# Substitutions in a nanobody directed against the toxin RelE

The target was the addiction module toxin RelE from Bacteroidota, with the sequence: MSYKIVSTHTFDRELKRLAKKHRSIKADLYELGEQLEENPTMGDEVIDHCYKIRMAISSKNKGKSGGARIITYVYVAQETVFLLSIYDKGEQEDISNHELKKLIESLDLDQ

The starting binder was a nanobody (VHH) of 121 residues: EVQLVESGGGLVQPGRSLTLSCAASGFTFSDYSMTWYRQAPGKQRELVAFINDVGTYYADSVKGRFTISRDNAKNSIYLQMNSLRPEDTALYYCAASLSFFPKSASAEDYWGQGTQVTVSS

Co-folded model of the target and the binder:
Amino acid sequence: MSYKIVSTHTFDRELKRLAKKHRSIKADLYELGEQLEENPTMGDEVIDHCYKIRMAISSKNKGKSGGARIITYVYVAQETVFLLSIYDKGEQEDISNHELKKLIESLDLDQ
Amino acid sequence: EVQLVESGGGLVQPGRSLTLSCAASGFTFSDYSMTWYRQAPGKQRELVAFINDVGTYYADSVKGRFTISRDNAKNSIYLQMNSLRPEDTALYYCAASLSFFPKSASAEDYWGQGTQVTVSS
């Protein structure tokens, strides 16, 4: 495995909230994490080094539209993918560049 | 006050089995991921096994021989160590963090004091 996956406090809090609504989301994320370690730039780049990944929520009854969005920051120097945010598309349409910059600024890149 | 207390270490012969326990208090146990580390004399501390509420991760050196488990009702994790080898001799530590994924030892929030496992003839 080439890249480490590191979650932020914000991501872990958001995941905890979503997991109360969506019983499969942690298992879905676990599987995505294995893919992400091999392909750290998954998804669409939204600003430099940040990607938005679409992840299906297996426990939702409707498989069309909706699902989770995961925001990542790829830090090449340490071969690390930071998980910055996770949200349900049905609750939140998108994330602003202002919010993205705040999340990136909160990273502890000291290791 | 947070406490992680390991137990179950001892002296065992090669090929035998041992079960380690780690009892936790002072935090919401179900919110935390739990990790067993070990440190042999003259070596760096290494991750042995990790567990969250979804899955587990193991070091390659222990896969198929060691099993991590957790019991949220008892605020405890366990390490079942089968087919023990002399190279498994180490001080075994329990650690806790809020991370959903395994991290380096420097990222752990809480540590136990360790329990010694010695595998020798």

Residues are numbered sequentially along each chain, not by an antibody scheme. The site lay across helices and strands of the target. In the starting binder's CDR2, Asp53 formed a salt bridge with target Lys26, Val54 lay against target Lys26 and Tyr30, and the backbone of Thr56 hydrogen-bonded to that tyrosine. In CDR3, Phe100 rested on target Leu15, Lys26, Leu29 and Tyr30, and Phe101 on target Ile5, Leu29, Gly33 and Leu83.

All structures and outcomes came from computational prediction, not from an assay. Each candidate was built on, and compared with, the best design up to that point, called the working design.

## p.Gly55Lys + p.Ala105Leu

In the starting binder, Gly55 of CDR2 only grazed target Tyr30, and Ala105 of CDR3 had no stable contact. For binding to the target, p.Gly55Lys + p.Ala105Leu was predicted to be beneficial, and both substitutions were carried forward.

Lys55 lay against target Tyr30, while Leu105 covered target Val6, Thr8 and Phe82 and formed a main-chain hydrogen bond with Ser7. The binder shifted: its Leu98 reached target Lys16, its Ser104 bonded to target Ser7 and Asp12, and its Thr56 lost the bond to Tyr30. Added nonpolar contact probably helped, although neither substitution was tested alone.

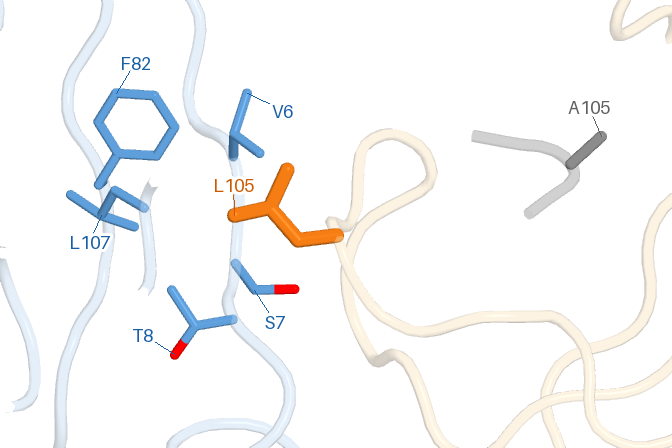
The p.Ala105Leu site, with the earlier binder laid onto the new pose, showing the old side chain in gray, the new in orange, and target Val6, Ser7, Thr8, Phe82 and Leu107 in blue. The close-ups each come from a single predicted structure, whose polar contacts are dashed; a bond that most other predictions lack is treated as absent in the text.

## p.Lys55Met + p.Lys103Val

Binder Lys55 rested on target Tyr30, and Lys103 in CDR3 shared a main-chain hydrogen bond with target Ser7. With p.Lys55Met + p.Lys103Val installed, the candidate was predicted to be a far superior binder and became the working design.

Both contacts survived, and Val103 also met target Val6. Valine favors an extended backbone and may have suited pairing with the target strand, while methionine offered Tyr30 an uncharged partner. Their contributions could not be separated.

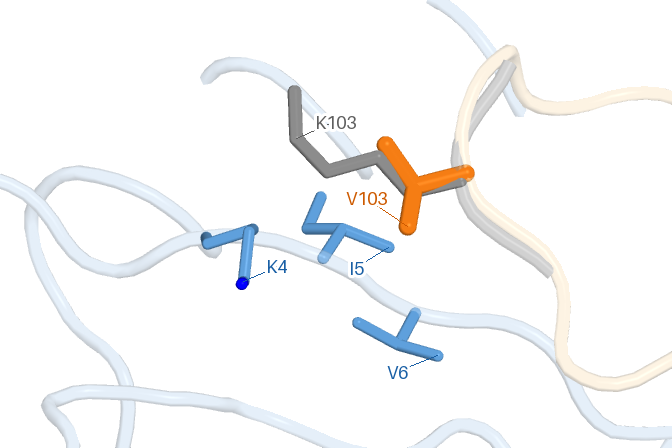
The p.Lys103Val substitution beside target Lys4, Ile5 and Val6.

## p.Ser99Gly + p.Leu105Ile

In CDR3, Ser99 hydrogen-bonded to target Asp12, and Leu105 covered target Val6, Thr8 and Phe82. Set against the working design, the p.Ser99Gly + p.Leu105Ile variant was a weaker binder in the prediction and was set aside.

Gly99 scarcely reached Asp12. Ile105 kept the main-chain bond to target Ser7 but exchanged Val6 for target Leu107, and binder Ser106 moved its hydrogen bond from Asp12 to the backbone of target His9. Reduced bonding to Asp12, the altered fit of isoleucine, or both may have been responsible.

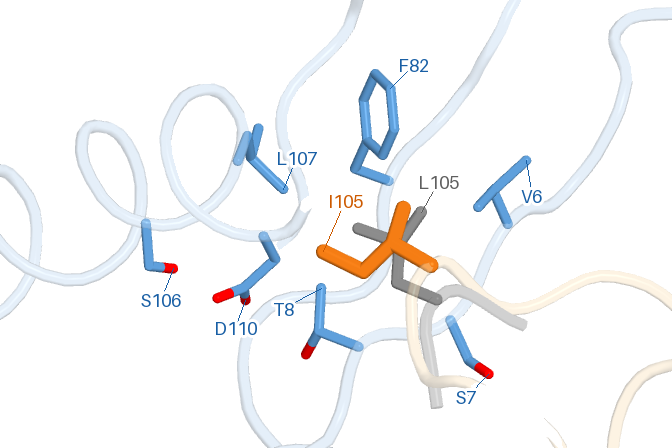
The p.Leu105Ile substitution among target residues including Val6, Ser7, Thr8, Phe82 and Leu107.

## p.Val54Trp + p.Ser104Arg

Binder Val54 touched target Lys26 and Tyr30, while Ser104 hydrogen-bonded to target Asp12 and to the side chain and backbone of Ser7. The binder bearing p.Val54Trp + p.Ser104Arg was expected to adhere far less well than the working design and was dropped.

The complex could not be modelled reliably, so no contacts explain the result. Both replacements were much bulkier, making crowding plausible.

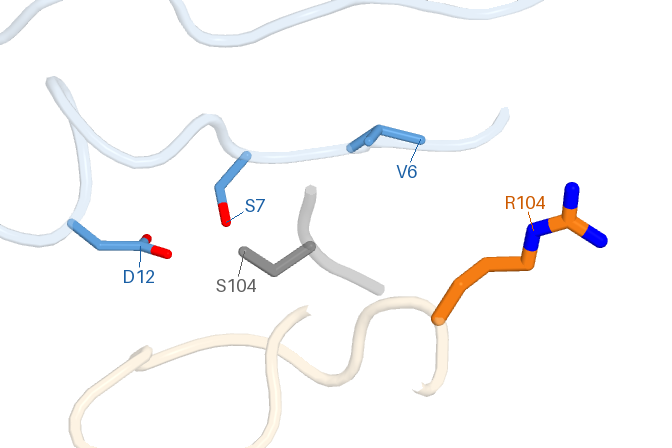
The p.Ser104Arg substitution, laid onto the earlier pose, with target Val6, Ser7 and Asp12.

## p.Phe100Asp

The ring of binder Phe100 lay among the target's helical residues Leu15, Lys26, Leu29 and Tyr30. Grafting p.Phe100Asp onto the working design greatly loosened its predicted grip, and phenylalanine was retained.

No dependable placement of the binder emerged. A short carboxylate, costly to strip of water, was presumably a poor substitute for a ring on this largely nonpolar surface.

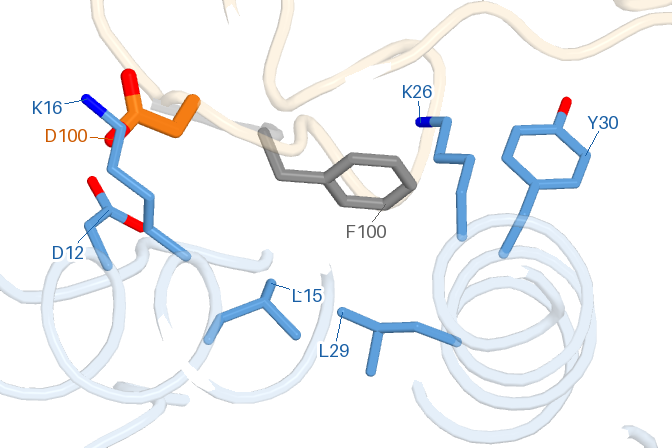
The p.Phe100Asp substitution with target Asp12, Leu15, Lys16, Lys26, Leu29 and Tyr30.

## p.Phe100Val + p.Ser106Gly

Binder Phe100 occupied that helical patch, and Ser106, further along CDR3, hydrogen-bonded to target Asp12. The combination p.Phe100Val + p.Ser106Gly was computed to be strongly detrimental to binding and was not kept.

Val100 still touched target Leu15, Lys26 and Leu29 but fell short of Tyr30, and Gly106 merely brushed target Ser7, Thr8 and His9. Binder Asp31, Val54 and Phe101 gained contacts with target Lys26, Ala27 and Tyr30, respectively. These apparently could not offset the combined loss of the ring and the hydroxyl.

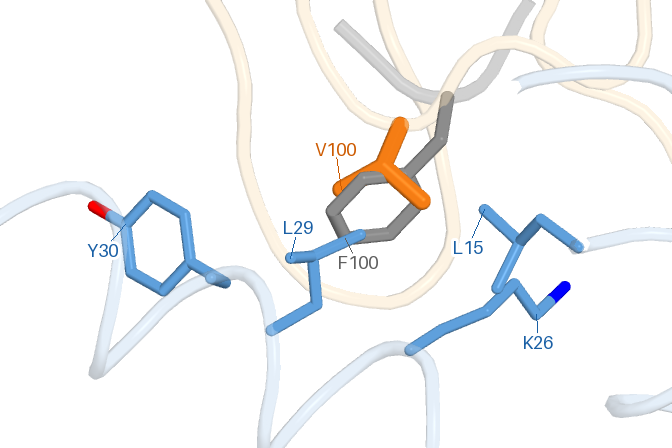
The p.Phe100Val substitution against target Leu15, Lys26, Leu29 and Tyr30.

## p.Asp53Trp + p.Ser104Tyr

Binder Asp53 formed the salt bridge with target Lys26, and Ser104 linked target Ser7 and Asp12. With p.Asp53Trp + p.Ser104Tyr in place, the candidate was modelled as a far inferior binder, so the working design stood.

Its position on the target was too uncertain for contacts to be assigned. Large aromatic side chains may have been hard to accommodate at one or both positions.

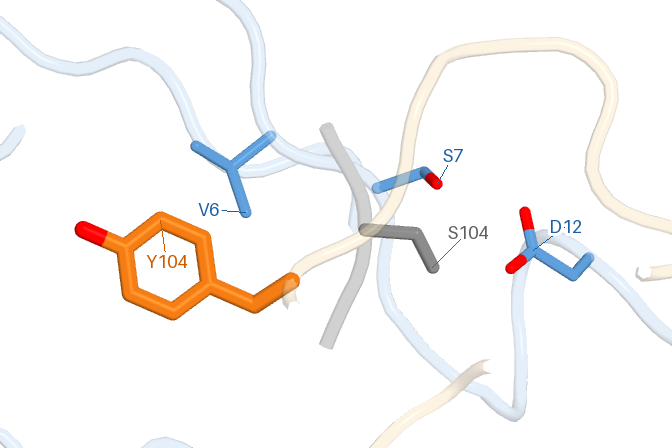
The p.Ser104Tyr substitution, superposed on the earlier pose, near target Val6, Ser7 and Asp12.

## p.Phe100Glu + p.Leu105Tyr

Both original residues made nonpolar contacts, binder Phe100 with the helical patch and Leu105 with target Val6, Thr8 and Phe82. Relative to the working design, the p.Phe100Glu + p.Leu105Tyr variant was predicted to be a much weaker binder and was discarded.

Glu100 formed salt bridges with target Lys16 and Lys26, and a backbone hydrogen bond replaced the packing against Tyr30. Tyr105 held target Ser7 and Phe82 and reached Leu107, but left Val6 and Thr8. Binder Leu98 also lost target Lys16, although Asn52, Val54 and Phe101 of the binder gained contacts. The new charge pairs seemingly did not repay the lost nonpolar fit.

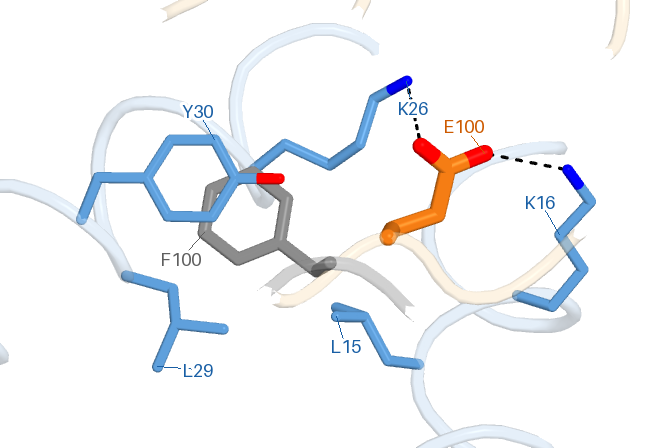
The p.Phe100Glu substitution with target Leu15, Lys16, Lys26, Leu29 and Tyr30.

## p.Ser104Asp + p.Ser106Phe

Binder Ser104 and Ser106 both hydrogen-bonded to target Asp12, the former also to Ser7. Carrying p.Ser104Asp + p.Ser106Phe, the nanobody was expected to bind far less readily, and neither substitution was adopted.

The binder moved, leaving Asp104 in marginal contact with target Val6 and Phe106 without a consistent partner. Binder Val103 lost target Val6 and Ser7, and Leu98 lost target Lys16. Removing the hydroxyls while placing a negative charge near Asp12 probably dislodged the loop.

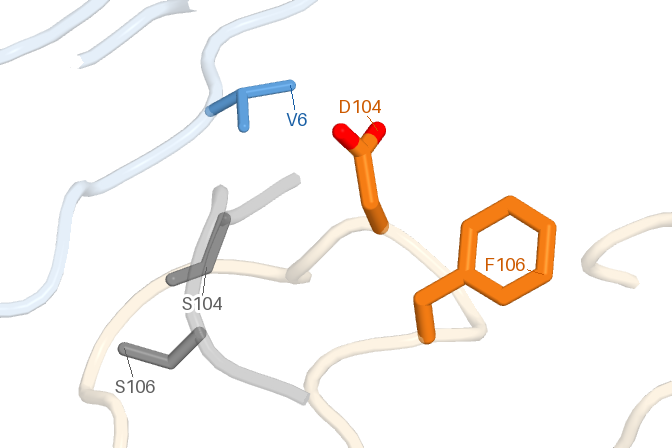
The p.Ser104Asp + p.Ser106Phe substitutions near target Val6, with the earlier binder laid onto the new pose.

## p.Asp53Met

Asp53 in the binder's CDR2 paired with the positive charge of target Lys26. The binder bearing p.Asp53Met was predicted to stick about as well as the working design, which remained unchanged.

Met53 made no lasting contact. The salt bridge therefore appeared to contribute little, as is common when water competes for both charges.

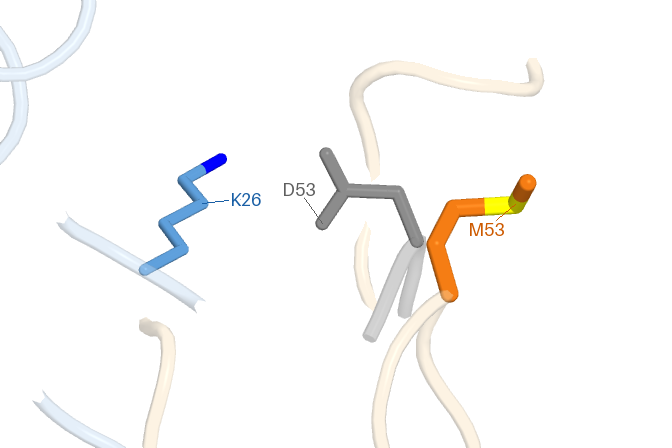
The p.Asp53Met substitution beside target Lys26.

## p.Leu105Ile + p.Ser106Asp

Binder Leu105 covered target Val6, Thr8 and Phe82 and bonded to the Ser7 backbone, while binder Ser106 engaged target Asp12. Introducing p.Leu105Ile + p.Ser106Asp sharply weakened the modelled grip, and the pair was rejected.

In a shifted pose, neither new residue held the target. Binder Val103 lost target Val6, and its main-chain bond to Ser7 passed to binder Pro102. Because Ile105 had stayed in contact when combined with p.Ser99Gly, repulsion between Asp106 and target Asp12 was a plausible cause, though it was not isolated.

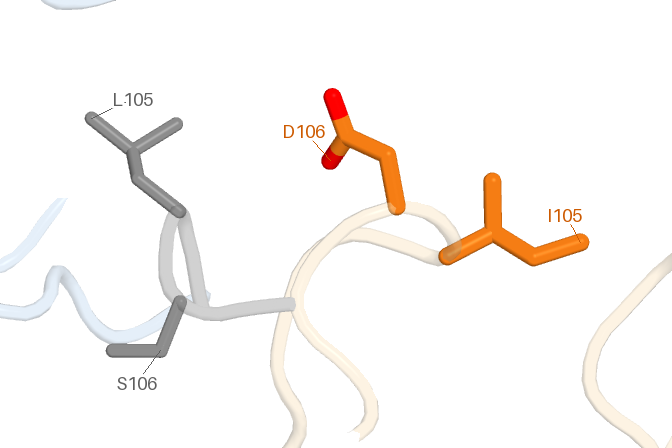
The p.Leu105Ile + p.Ser106Asp substitutions, with the earlier binder laid onto the new pose and no target residue near enough to draw.

## p.Val103Tyr

Binder Val103 lay against target Val6 and paired with the backbone of Ser7. The prediction found p.Val103Tyr beneficial for binding, and this candidate became the working design.

Tyr103 preserved both interactions and extended to target Lys4. Its ring probably covered more of the strand, where the methylene groups of lysine offer a suitable surface for an aromatic side chain.

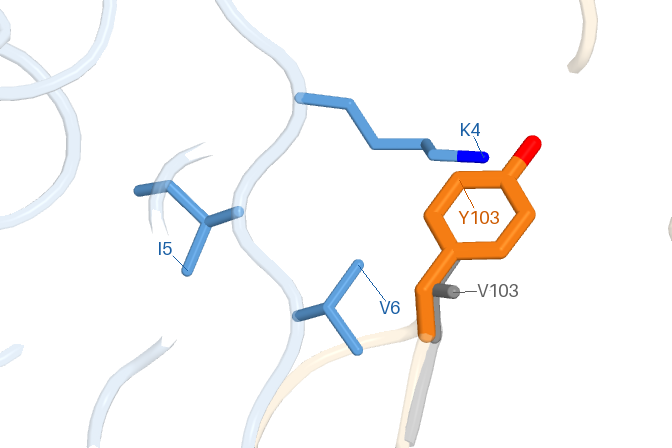
The p.Val103Tyr substitution alongside target Lys4, Ile5 and Val6.

## p.Phe100Leu

In the new working design, Phe100 still contacted target Leu15, Lys26, Leu29 and Tyr30. With p.Phe100Leu installed, the candidate was computed to be an inferior binder and was not retained.

Leu100 kept all these partners except Tyr30, and neighboring binder Phe101 traded target Phe11 for Gly33. Hydrophobic character alone thus seemed insufficient without the reach and flat shape of the ring.

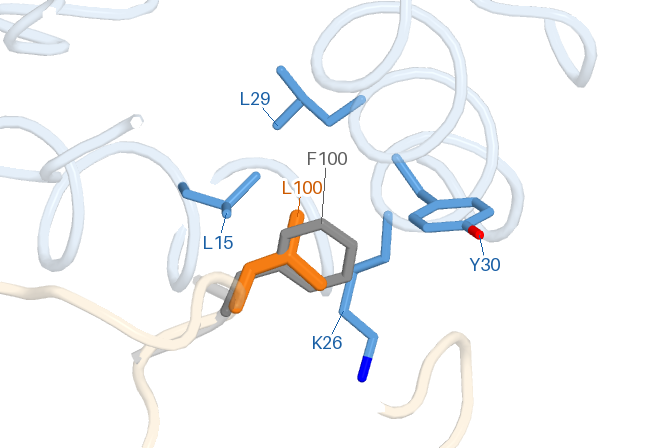
The p.Phe100Leu substitution among target Leu15, Lys26, Leu29 and Tyr30.

## p.Phe100Tyr

The substitution p.Phe100Tyr added a hydroxyl to the binder's ring on the same helical patch. Compared with the working design, the variant was a weaker predicted binder and was set aside.

Tyr100 touched target Leu15, Lys26 and Leu29 and hydrogen-bonded to the Lys26 backbone, but no longer rested on Tyr30. Accommodating the hydroxyl may have displaced the ring from its preferred position.

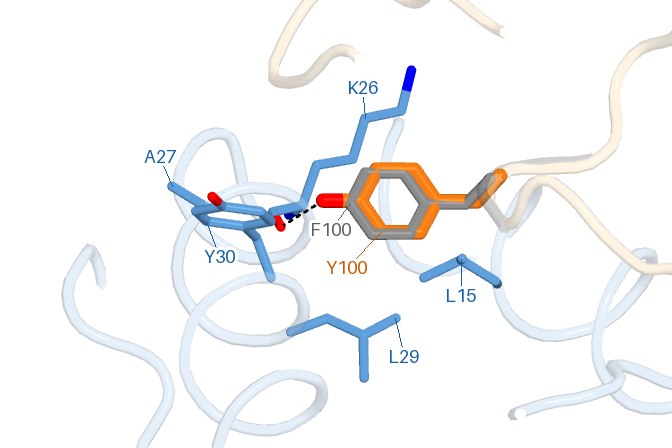
The p.Phe100Tyr substitution with target Leu15, Lys26, Ala27, Leu29 and Tyr30.

## p.Ser104Glu

Binder Ser104 hydrogen-bonded to target Ser7 and Asp12. With p.Ser104Glu, the nanobody was predicted to bind much less readily, and serine was kept.

Glu104 found no stable partner. Binder Ser99 lost target Asp12, Phe101 lost target Phe11, and Tyr103 lost its main-chain bond to target Ser7, although binder Asp31 gained a salt bridge with target Lys16. Excess size, probably aggravated by repulsion from Asp12, would explain the result and agree with the paired substitutions at this position.

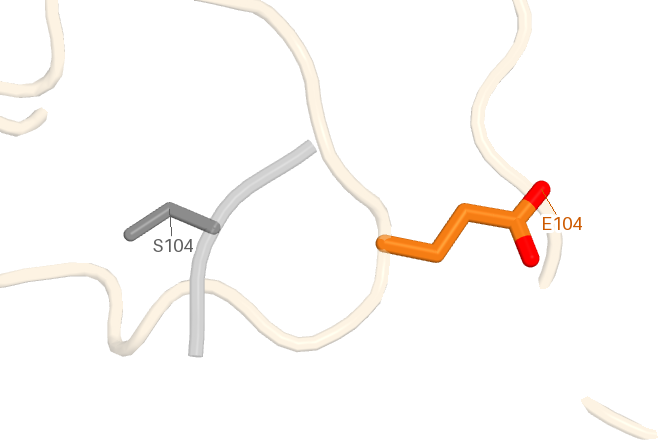
The p.Ser104Glu substitution, with the earlier binder superposed on the new pose and no target residue within drawing distance.

## p.Ser99Glu + p.Leu105Ser

Binder Ser99 bonded to target Asp12, and Leu105 lay over target Val6, Thr8 and Phe82. The binder bearing p.Ser99Glu + p.Leu105Ser was expected to adhere less well than the working design and was dropped.

Glu99 pressed against the like-charged Asp12. Ser105 hydrogen-bonded to the backbone of target Ser7 and His9 but gave up the nonpolar contacts, and binder Asp53 lost its salt bridge. Repulsion and lost packing could both have contributed.

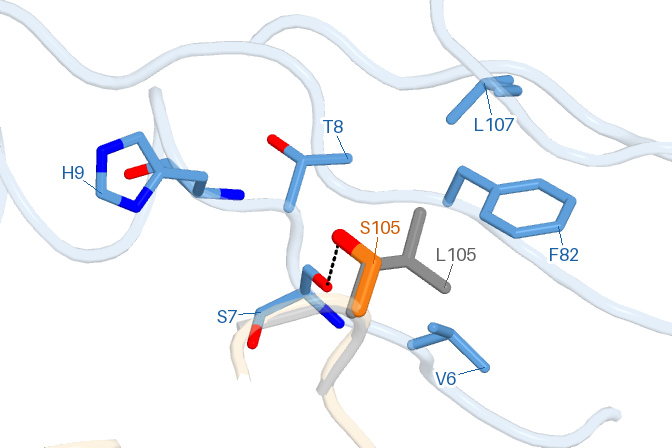
The p.Leu105Ser substitution with target Val6, Ser7, Thr8, His9, Phe82 and Leu107.

## p.Val54Met

Val54 in CDR2 sat against target Lys26 and Tyr30. Grafting p.Val54Met onto the working design left its predicted grip essentially unchanged, and valine was retained.

Met54 touched target Lys26 and Ala27, while the salt bridge from binder Asp53 disappeared. One nonpolar contact apparently stood in for another, and the bridge again seemed dispensable.

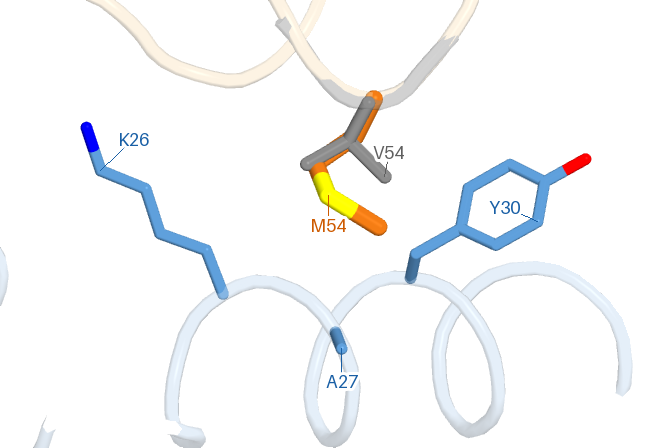
The p.Val54Met substitution beside target Lys26, Ala27 and Tyr30.

## p.Asp53Gly + p.Phe100Val

Binder Asp53 paired with target Lys26, and Phe100 spanned the helical patch. For binding, p.Asp53Gly + p.Phe100Val was predicted to be detrimental, and it was not carried forward.

Gly53 had no persistent contact, and Val100 again missed target Tyr30. Binder Val54 moved from target Lys26 to Ala27, and Phe101 from target Phe11 to Gly33. Since p.Asp53Met had been tolerated, loss of the ring was the likelier cause, although an effect of glycine could not be excluded.

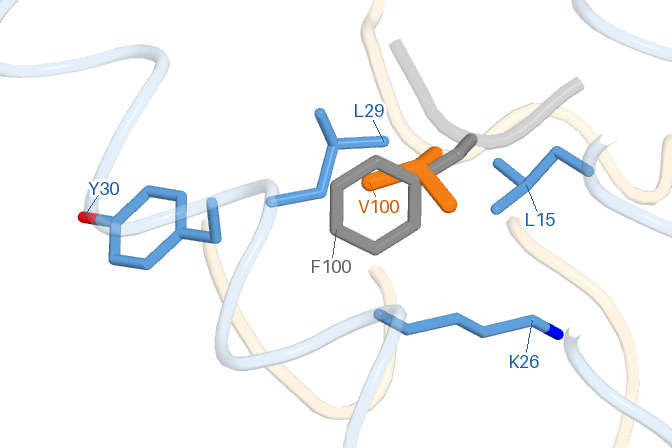
The p.Phe100Val substitution facing target Leu15, Lys26, Leu29 and Tyr30.

## The final design: p.Gly55Met + p.Lys103Tyr + p.Ala105Leu

The best design of the series had the sequence: EVQLVESGGGLVQPGRSLTLSCAASGFTFSDYSMTWYRQAPGKQRELVAFINDVMTYYADSVKGRFTISRDNAKNSIYLQMNSLRPEDTALYYCAASLSFFPYSLSAEDYWGQGTQVTVSS

It was predicted to bind far better than the starting nanobody, and its interface was modelled with confidence.

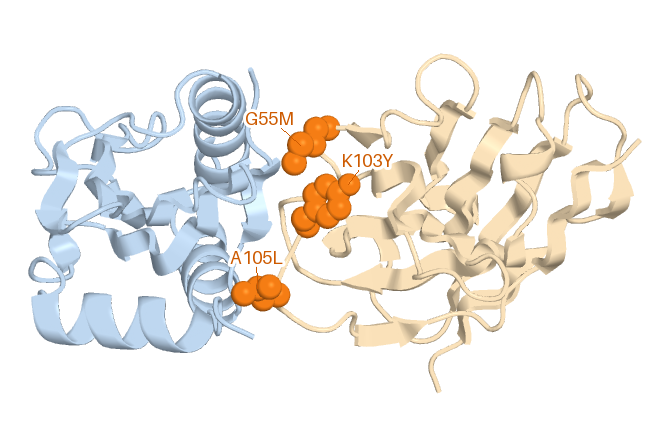
The whole final complex, with the target in pale blue, the binder in pale orange, and side chains that differ from the start as orange spheres.

Overall, the predictions favored a CDR3 that engaged both the helices and the strand of RelE. On the helices, binder position 100 favored phenylalanine, the only residue tried there that was seen to pack against target Tyr30. Binder Phe101, never varied, lay on target Ile5, Phe11, Leu29 and Leu83. Along the strand, the predictions favored main-chain bonds to target Ser7 from a tyrosine at 103, covering target Lys4 and Val6, and a leucine at 105, covering target Val6, Thr8 and Phe82. Small hydroxyl side chains at binder positions 99, 104 and 106 suited target Asp12, although the evidence for 99, 105 and 106 came only from paired substitutions.

CDR2 appeared more tolerant: Val54 and Met55 supplied nonpolar contact with target Tyr30, and methionine was about neutral at either 53 or 54. The predictions disfavored smaller, charged or hydroxylated replacements for Phe100, larger side chains at 104, and acidic residues near target Asp12.